# Side-chain swaps in a nanobody against profilin

A methionine at the very start of the chain is the most distinctive residue of this site on profilin, a small actin-binding protein. It lies in a loop beside a helical surface rich in aromatic side chains.

Profilin sequence: MSWQTYVDTNLVGTGNVSKAAIIATGNGALWAKSGDFNLSEEEAGNIAKNISNPSSFQAAGAKVEKEKYIFLRAKEDDGPVVYMKKGESGMCIVKCTQCILVGLYNPPIQPGNCNNVVEKLGEYLRNSGY

Starting nanobody sequence: QVQLVETGGGLVQAGGSLRLSCAASGRGADRLVMAWFRQAPGTEREFVALIDAMQATEYADSVKGRFVISRDNDKNMAYLQMNSLKSEDTAIYYCGATRKVIIGGPDDPSKYTYWGQGTQVTVSS

This is the structural model for those sequences.
């Protein structure tokens, strides 16, 4: 497998994730992304910096494609998982051991369907040591 | 502790089709990366196709467009549909598996922890 295969097949290719990226823990270095996802190095780095302390997103949110997403909630016991919103759009961020999954949704995609897809891949990768 | 059993091999005429099955059992079988390799006499095992627990697939160039790998996660089964068979597809086909995600180099047999007994596929002209 390549990391691009997981992005294209198991994230965007499900029809439940609009844009996706896999970035390294720590520095946010890009492993793979959907071709239309304009995730900057600074945006990826800020996500990687803050994901281990999800409450840090409460005050400042997170920017992706230069748009601010507002913190909704986090699941600490899953590694963590962070849910964020921008109007009817949003994103799901899943921290694994070595990488972080970022999945965006836009209408008509339902938030829960995107969240389930991103979290399912995240659980698989985390249990495999990534 | 993981056991793999291949079935579905046999004799088939060139241009024909065959479907191989690999049944996985044991602890953690539901999370295996499963692959097909093949070995003709006097050669090394050759990668054919891979499918992981998330249904992501990879194929050797020699079989792309002719072979389709699939799996049933509820039954821990992997399948290899082989179409448009050629005499050079004659080999013993082995199911291999590992619990580890394979990033790059799926063709390296040392990455696979578990192996089945093999099933013979013979393609006659």
């Amino acid at each position: 497998m390549s990391w691009q295969t997981y992005v294209d097949t198991n994230l965007v290719g499900t029809g439940n994730v609009s844009k996706a990226a896999i970035i390294a823990t720590g520095n946010g270095a890009l492993w793979a992304k959907s071709g239309d996802f304009n995730l900057s190095e600074e945006e990826a780095g800020n996500i990687a910096k803050n994901i281990s302390n999800p409450s840090s997103f409460q005050a400042a949110g997170a920017k992706v494609e230069k748009e601010k997403y507002i913190f909704l909630r986090a699941k600490e016991d899953d590694g963590p998982v962070v849910y964020m919103k921008k109007g009817e759009s949003g994103m799901c961020i899943v921290k694994c051991t070595q990488c972080i999954l970022v999945g965006l949704y836009n209408p008509p995609i339902q938030p829960g369907n995107c969240n389930n897809v991103v979290e399912k891949l995240g659980e698989y990768l985390r249990n495999s040591g990534y | 502790q993981v056991q793999l059993v291949e079935t579905g091999g046999g004799l088939v005429q060139a241009g024909g089709s065959l479907r191989l099955s690999c049944a996985a059992s044991g602890r953690g079988a539901d999370r295996l990366v499963m692959a097909w390799f093949r070995q003709a006499p006097g050669t090394e095992r050759e990668f054919v196709a891979l499918i992981d627990a998330m249904q992501a697939t990879e194929y050797a160039d020699s079989v792309k467009g002719r072979f389709v790998i699939s799996r049933d996660n509820d039954k821990n089964m992997a399948y290899l549909q082989m179409n448009s068979l050629k005499s050079e597809d004659t080999a013993i086909y082995y199911c291999g598996a590992t619990r580890k995600v394979i990033i790059g180099g799926p063709d390296d047999p040392s990455k696979y922890t578990y192996w089945g007994q093999g099933t013979q596929v013979t393609v006659s002209s």

Numbering runs sequentially along each chain rather than by an antibody scheme. All structures and outcomes here were predicted computationally, and none was tested experimentally.

The site comprised profilin's loop residues M1, S2 and Y130 and helical residues W3, T5, Y6, T9, N10, K120, L121, Y124, L125 and S128. The nanobody met it through CDR2 and CDR3. Each round modified the running best, initially the starting design, and was compared with it.

## Round 1: D52N, A56E and I102S

In CDR2, D52 hydrogen-bonded to profilin's Y6 and packed against Y124, while A56 lay against M1. In CDR3, I102 shared a backbone hydrogen bond with M1. The triple swap ranked far worse and was dropped. No reliable binding pose emerged, so neither the contacts nor the responsible swap could be identified.

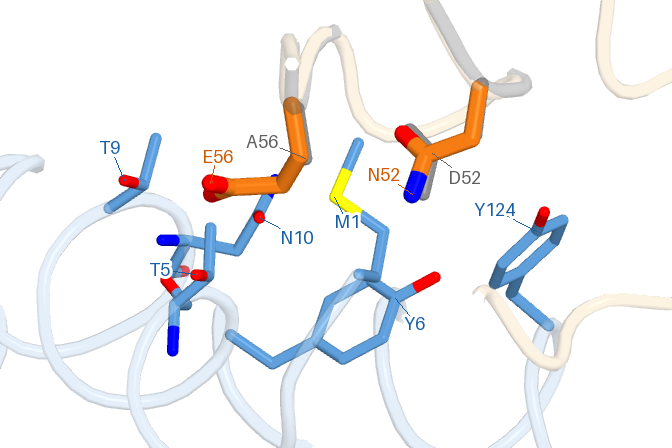
A56E and D52N, laid onto the earlier pose near profilin's M1, Y6 and Y124, with old side chains gray, new ones orange and target residues blue. Here and below, any dashes link polar atoms that lie close in one sampled model; some don't hold up in repeat predictions, and the text doesn't count them.

## Round 2: T57I, E58G and G104F

T57 in CDR2 only grazed profilin's M1, whereas E58 and the CDR3 residue G104 hydrogen-bonded to its backbone. The modelled interface deteriorated, and the starting design stayed. I57 brushed T5, G58 made no lasting contact and F104 scarcely reached M1. Although D52 gained packing on M1, I102 also lost its bond there. Losing three hydrogen bonds to one residue probably outweighed the gain.

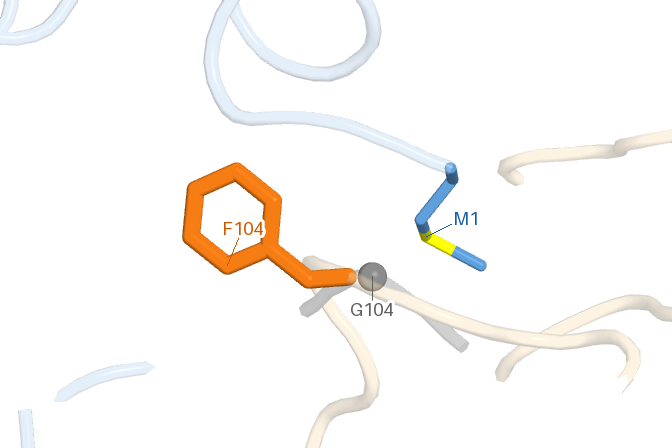
G104F beside profilin's M1.

## Round 3: V101I

V101 in CDR3 packed against profilin's Y6, Y124, S128 and Y130. With isoleucine, the design came out ahead in the prediction and became the running best. I101 retained the last three contacts, while the Y6 contact and I103's packing on Y130 dropped out. An extra carbon may have filled the space among the tyrosines better, though the contacts alone did not explain the gain.

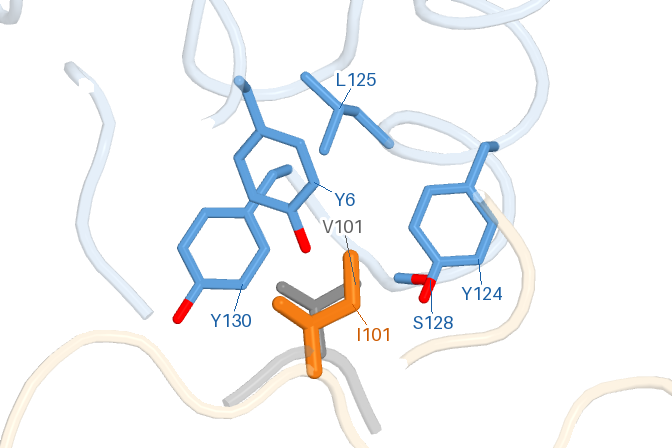
V101I among profilin's Y6, Y124, L125, S128 and Y130.

## Round 4: T57A

T57 sat at the interface's edge, lightly touching profilin's M1 and T5. The alanine variant was superior by the score and was carried forward. A57 remained peripheral, but D52 and E58 now packed against M1. E58's hydrogen bond moved from the backbone of M1 to that of S2, and A53 left Y124. Removing the branched side chain apparently let CDR2 settle differently around profilin's N-terminus.

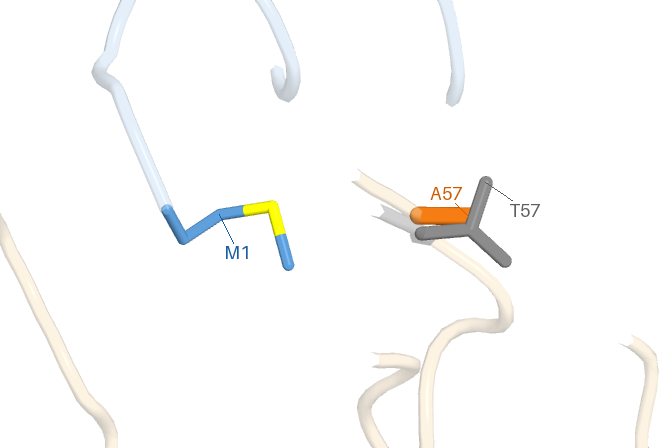
T57A near profilin's M1.

## Round 5: L50G

L50 in CDR2 rested against profilin's M1. Removing its side chain left the ranking essentially unchanged, and leucine was retained. G50 hardly touched M1, while D52 gained packing on Y6. The leucine contact seemed dispensable, perhaps because several other residues surrounded the methionine.

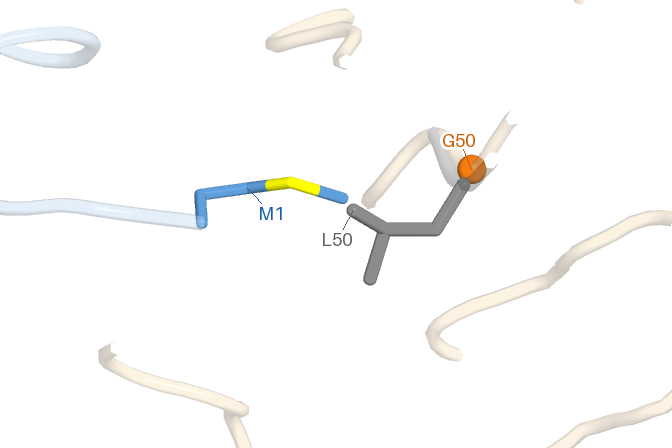
L50G beside profilin's M1.

## Round 6: R31K, G104K and K111E

Neither R31 in CDR1 nor K111 in CDR3 contacted profilin consistently, while G104 made its backbone bond to M1. This combination was expected to be a weaker binder and was set aside. None of the new residues held a contact, and I101 lost packing on Y6, which the running best had by then recovered. Glycine permits backbone shapes that other residues resist, making G104K a plausible but unisolated cause.

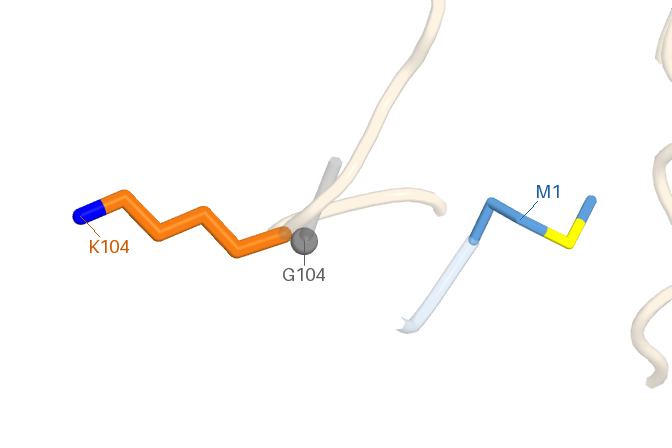
G104K near profilin's M1.

## Round 7: Q55R, R99K and G105N

Q55 in CDR2 skimmed profilin's T9, and the CDR3 residues R99 and G105 had no persistent target contacts. The modelled interface improved, and all three swaps entered the running best. The new residues were equally peripheral, and the only added contact was D52 packing on Y6. An indirect effect on loop shape was possible, but no single swap could be credited.

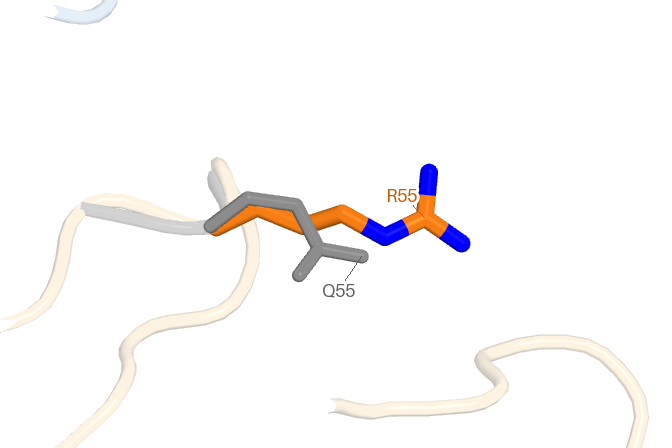
Q55R, with no target residue close enough to be drawn.

## Round 8: V33F

V33 in CDR1 made glancing contact with profilin's Y124. Phenylalanine ranked worse and was not kept. F33 packed against M1, and D52 gained a hydrogen bond to Y124. These additions did not account for the decline, although the ring may have crowded the surroundings of M1.

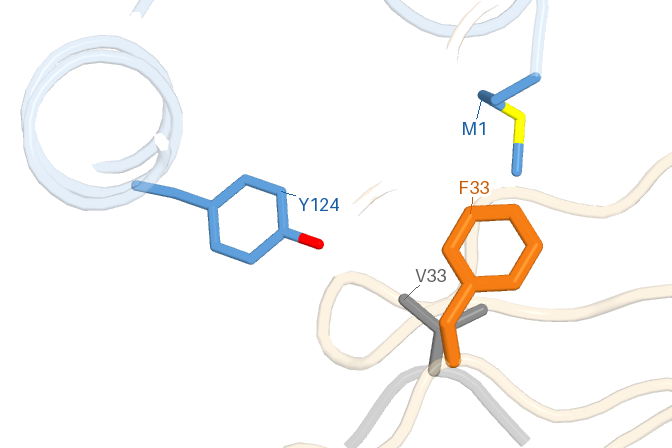
V33F with profilin's M1 and Y124.

## Round 9: R55N

The nanobody's R55 only brushed profilin's T9. Asparagine came out about level in the prediction, so arginine stayed. N55 touched T9 just as lightly, suggesting that neither arginine's charge nor its length mattered much here.

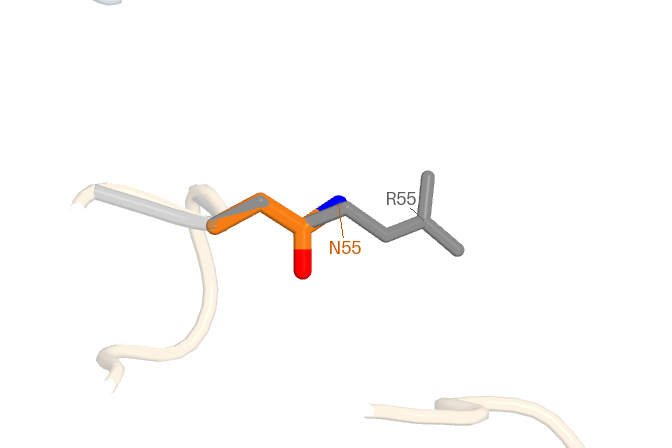
R55N, with no target residue near enough to appear.

## Round 10: I103M

I103 in CDR3 lay against profilin's W3 and Y130. The methionine variant was inferior by the score and was discarded. M103 kept both contacts and added M1 and S2, while A53 regained Y124 and I101 lost Y6. A flexible chain reached more residues but may have fitted the aromatic surface less snugly than branched isoleucine.

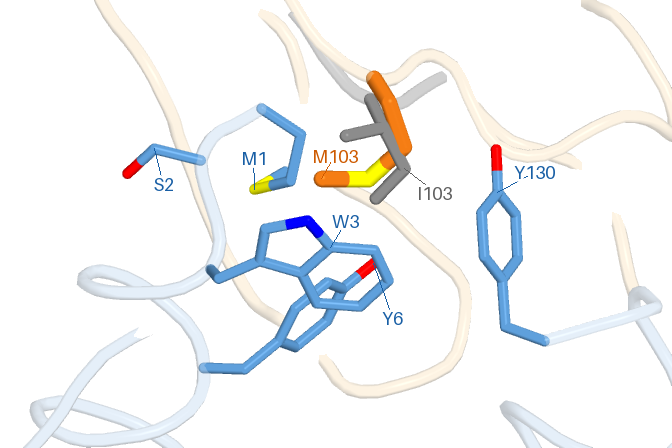
I103M among profilin's M1, S2, W3, Y6 and Y130.

## Round 11: A57T

The nanobody's A57 made only marginal contact with profilin's M1 and T5. Restoring threonine put the design far behind in the prediction, and alanine remained. T57 was equally marginal, but D52 and E58 lost their packing on M1, E58's bond returned from S2 to M1, and A53 again met Y124. This reversal of round 4 supported the inference that position 57 acted through its neighbours.

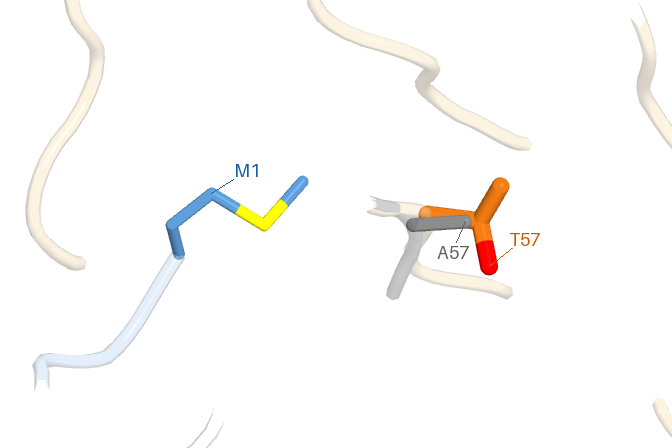
A57T near profilin's M1.

## Round 12: A56S

A56 in CDR2 now packed against profilin's M1 and Y6. With one added hydroxyl, the modelled interface deteriorated sharply, and the swap was rejected. S56 kept M1 and hydrogen-bonded to N10 but no longer packed on Y6. D52 lost M1, E58 lost its bonds to S2 and T5, and A53 regained Y124. The new polar contact probably came at the cost of the wider CDR2 arrangement.

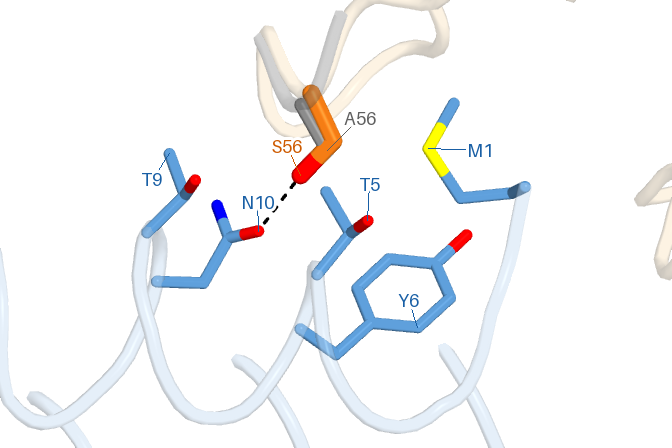
A56S among profilin's M1, T5, Y6, T9 and N10.

## Round 13: I101V, I102P and I103L

In CDR3, I101 packed against profilin's Y6, Y124, S128 and Y130, I102 bonded to the M1 backbone, and I103 met W3 and Y130. The variant ranked worse, leaving the running best unchanged. V101 packed on M1 and Y124, with backbone bonds to S128 and Y130. P102 preserved the M1 bond, L103 added M1, S2 and Y6, and D52, A53 and K100 also gained contacts. This richer network did not explain the loss, though undoing round 3 may have contributed.

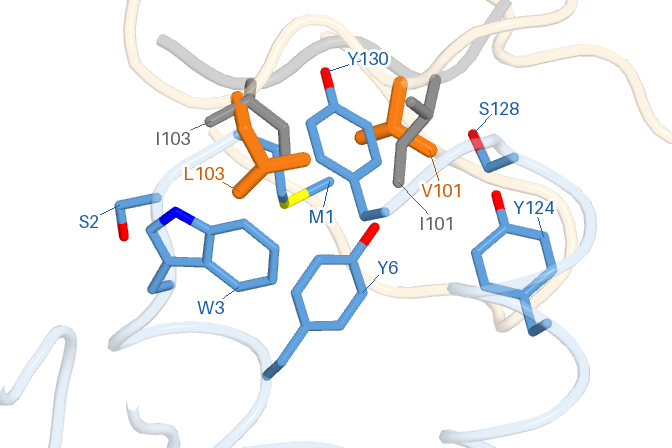
I101V and I103L with profilin's M1, W3, Y6, Y124, S128 and Y130.

## Round 14: D52W

The nanobody's D52 packed against profilin's M1, Y6 and Y124 and hydrogen-bonded to Y6. Tryptophan was expected to give a far weaker binder and was not adopted. The prediction found no dependable pose. The bulky indole probably could not fit this enclosed position or replace the carboxylate as a hydrogen-bond acceptor.

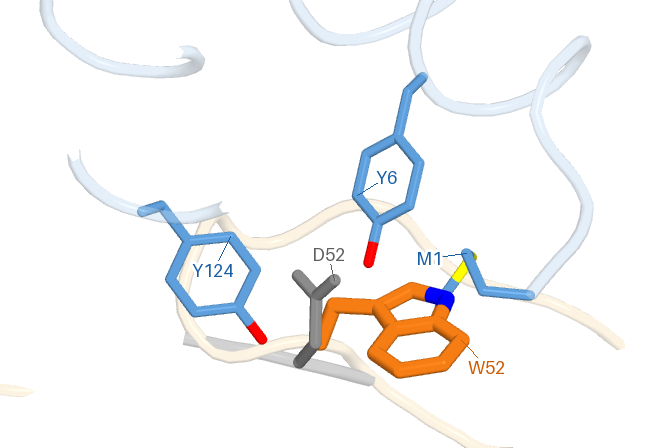
D52W, laid onto the earlier pose near profilin's M1, Y6 and Y124.

## Round 15: I101P, I102P and I103P

These three CDR3 isoleucines supplied packing against profilin's tyrosines and W3, plus a backbone bond to M1. The proline version was far inferior by the score and was abandoned. It had no trustworthy pose. Consecutive prolines likely distorted the loop while removing its larger hydrophobic side chains, since proline at 102 had still permitted a pose in round 13.

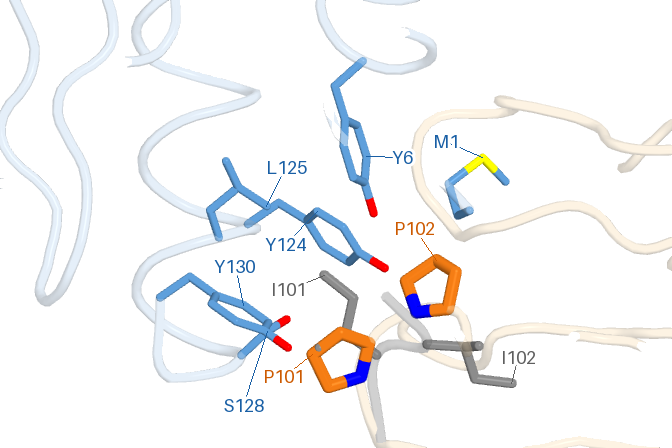
I101P and I102P near profilin's M1, Y6, Y124, S128 and Y130.

## Round 16: M54Y

M54 in CDR2 packed against profilin's K120, L121 and Y124, and its backbone hydrogen-bonded to N10. Tyrosine ranked far worse, so methionine stayed. The complex could not be placed with confidence. A rigid, polar-tipped ring presumably could not follow the helical surface as flexible methionine did.

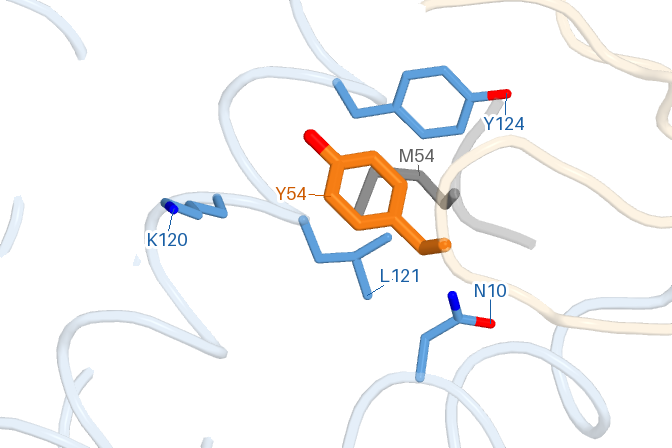
M54Y near profilin's N10, K120, L121 and Y124.

## Round 17: E58G

E58 in CDR2 packed against profilin's M1 and hydrogen-bonded to T5 and the S2 backbone. Glycine came out far behind in the prediction and was not retained. G58 held no contact, I101 lost Y6 and A53 regained Y124. Tested alone, this swap suggested that glutamate's reach and carboxylate helped secure profilin's N-terminus.

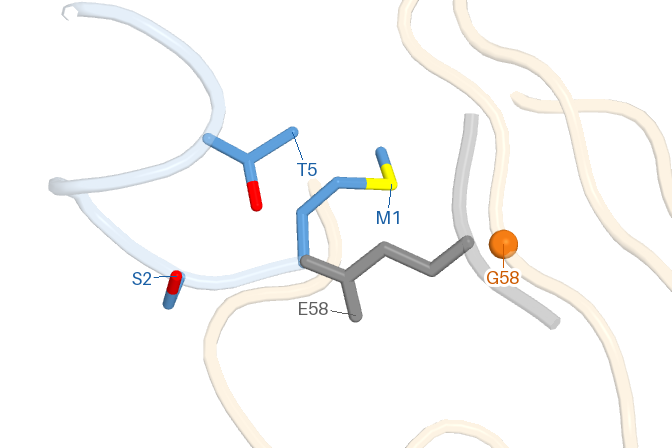
E58G beside profilin's M1, S2 and T5.

## The final design

The overall best was the round 7 design, carrying Q55R, T57A, R99K, V101I and G105N. It ranked far better than the start, with a confidently predicted interface.

Final nanobody sequence: QVQLVETGGGLVQAGGSLRLSCAASGRGADRLVMAWFRQAPGTEREFVALIDAMRAAEYADSVKGRFVISRDNDKNMAYLQMNSLKSEDTAIYYCGATKKIIIGNPDDPSKYTYWGQGTQVTVSS

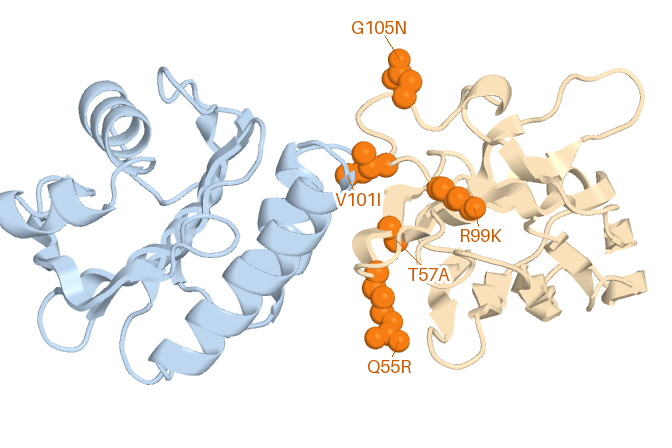
The final complex, with profilin pale blue, the nanobody pale orange and side chains that differ from the start as orange spheres.

## What profilin wants from a binder

The predictions favored holding profilin's N-terminus from both loops. In CDR2, this meant a compact hydrogen-bond acceptor, D52, against Y6, a small nonpolar A56 against M1 and Y6, and E58 reaching S2 and T5. Alanine at 57 appeared to support that arrangement, while flexible, hydrophobic M54 covered K120, L121 and Y124. In CDR3, the favored pattern was branched isoleucines at 101 and 103 against the aromatic residues, with I102 and G104 bonding to the M1 backbone.

Positions 50 and 55 tolerated the swaps tried. The predictions disfavored aromatic bulk at 33, 52 and 54, hydroxyl-bearing residues at 56 and 57, methionine at 103, removal of the E58 side chain and a proline run in CDR3. Replacing G104 was also suspect, though never tested alone. Overall, they favored preserving the fit around profilin's M1 and Y6 over simply adding contacts.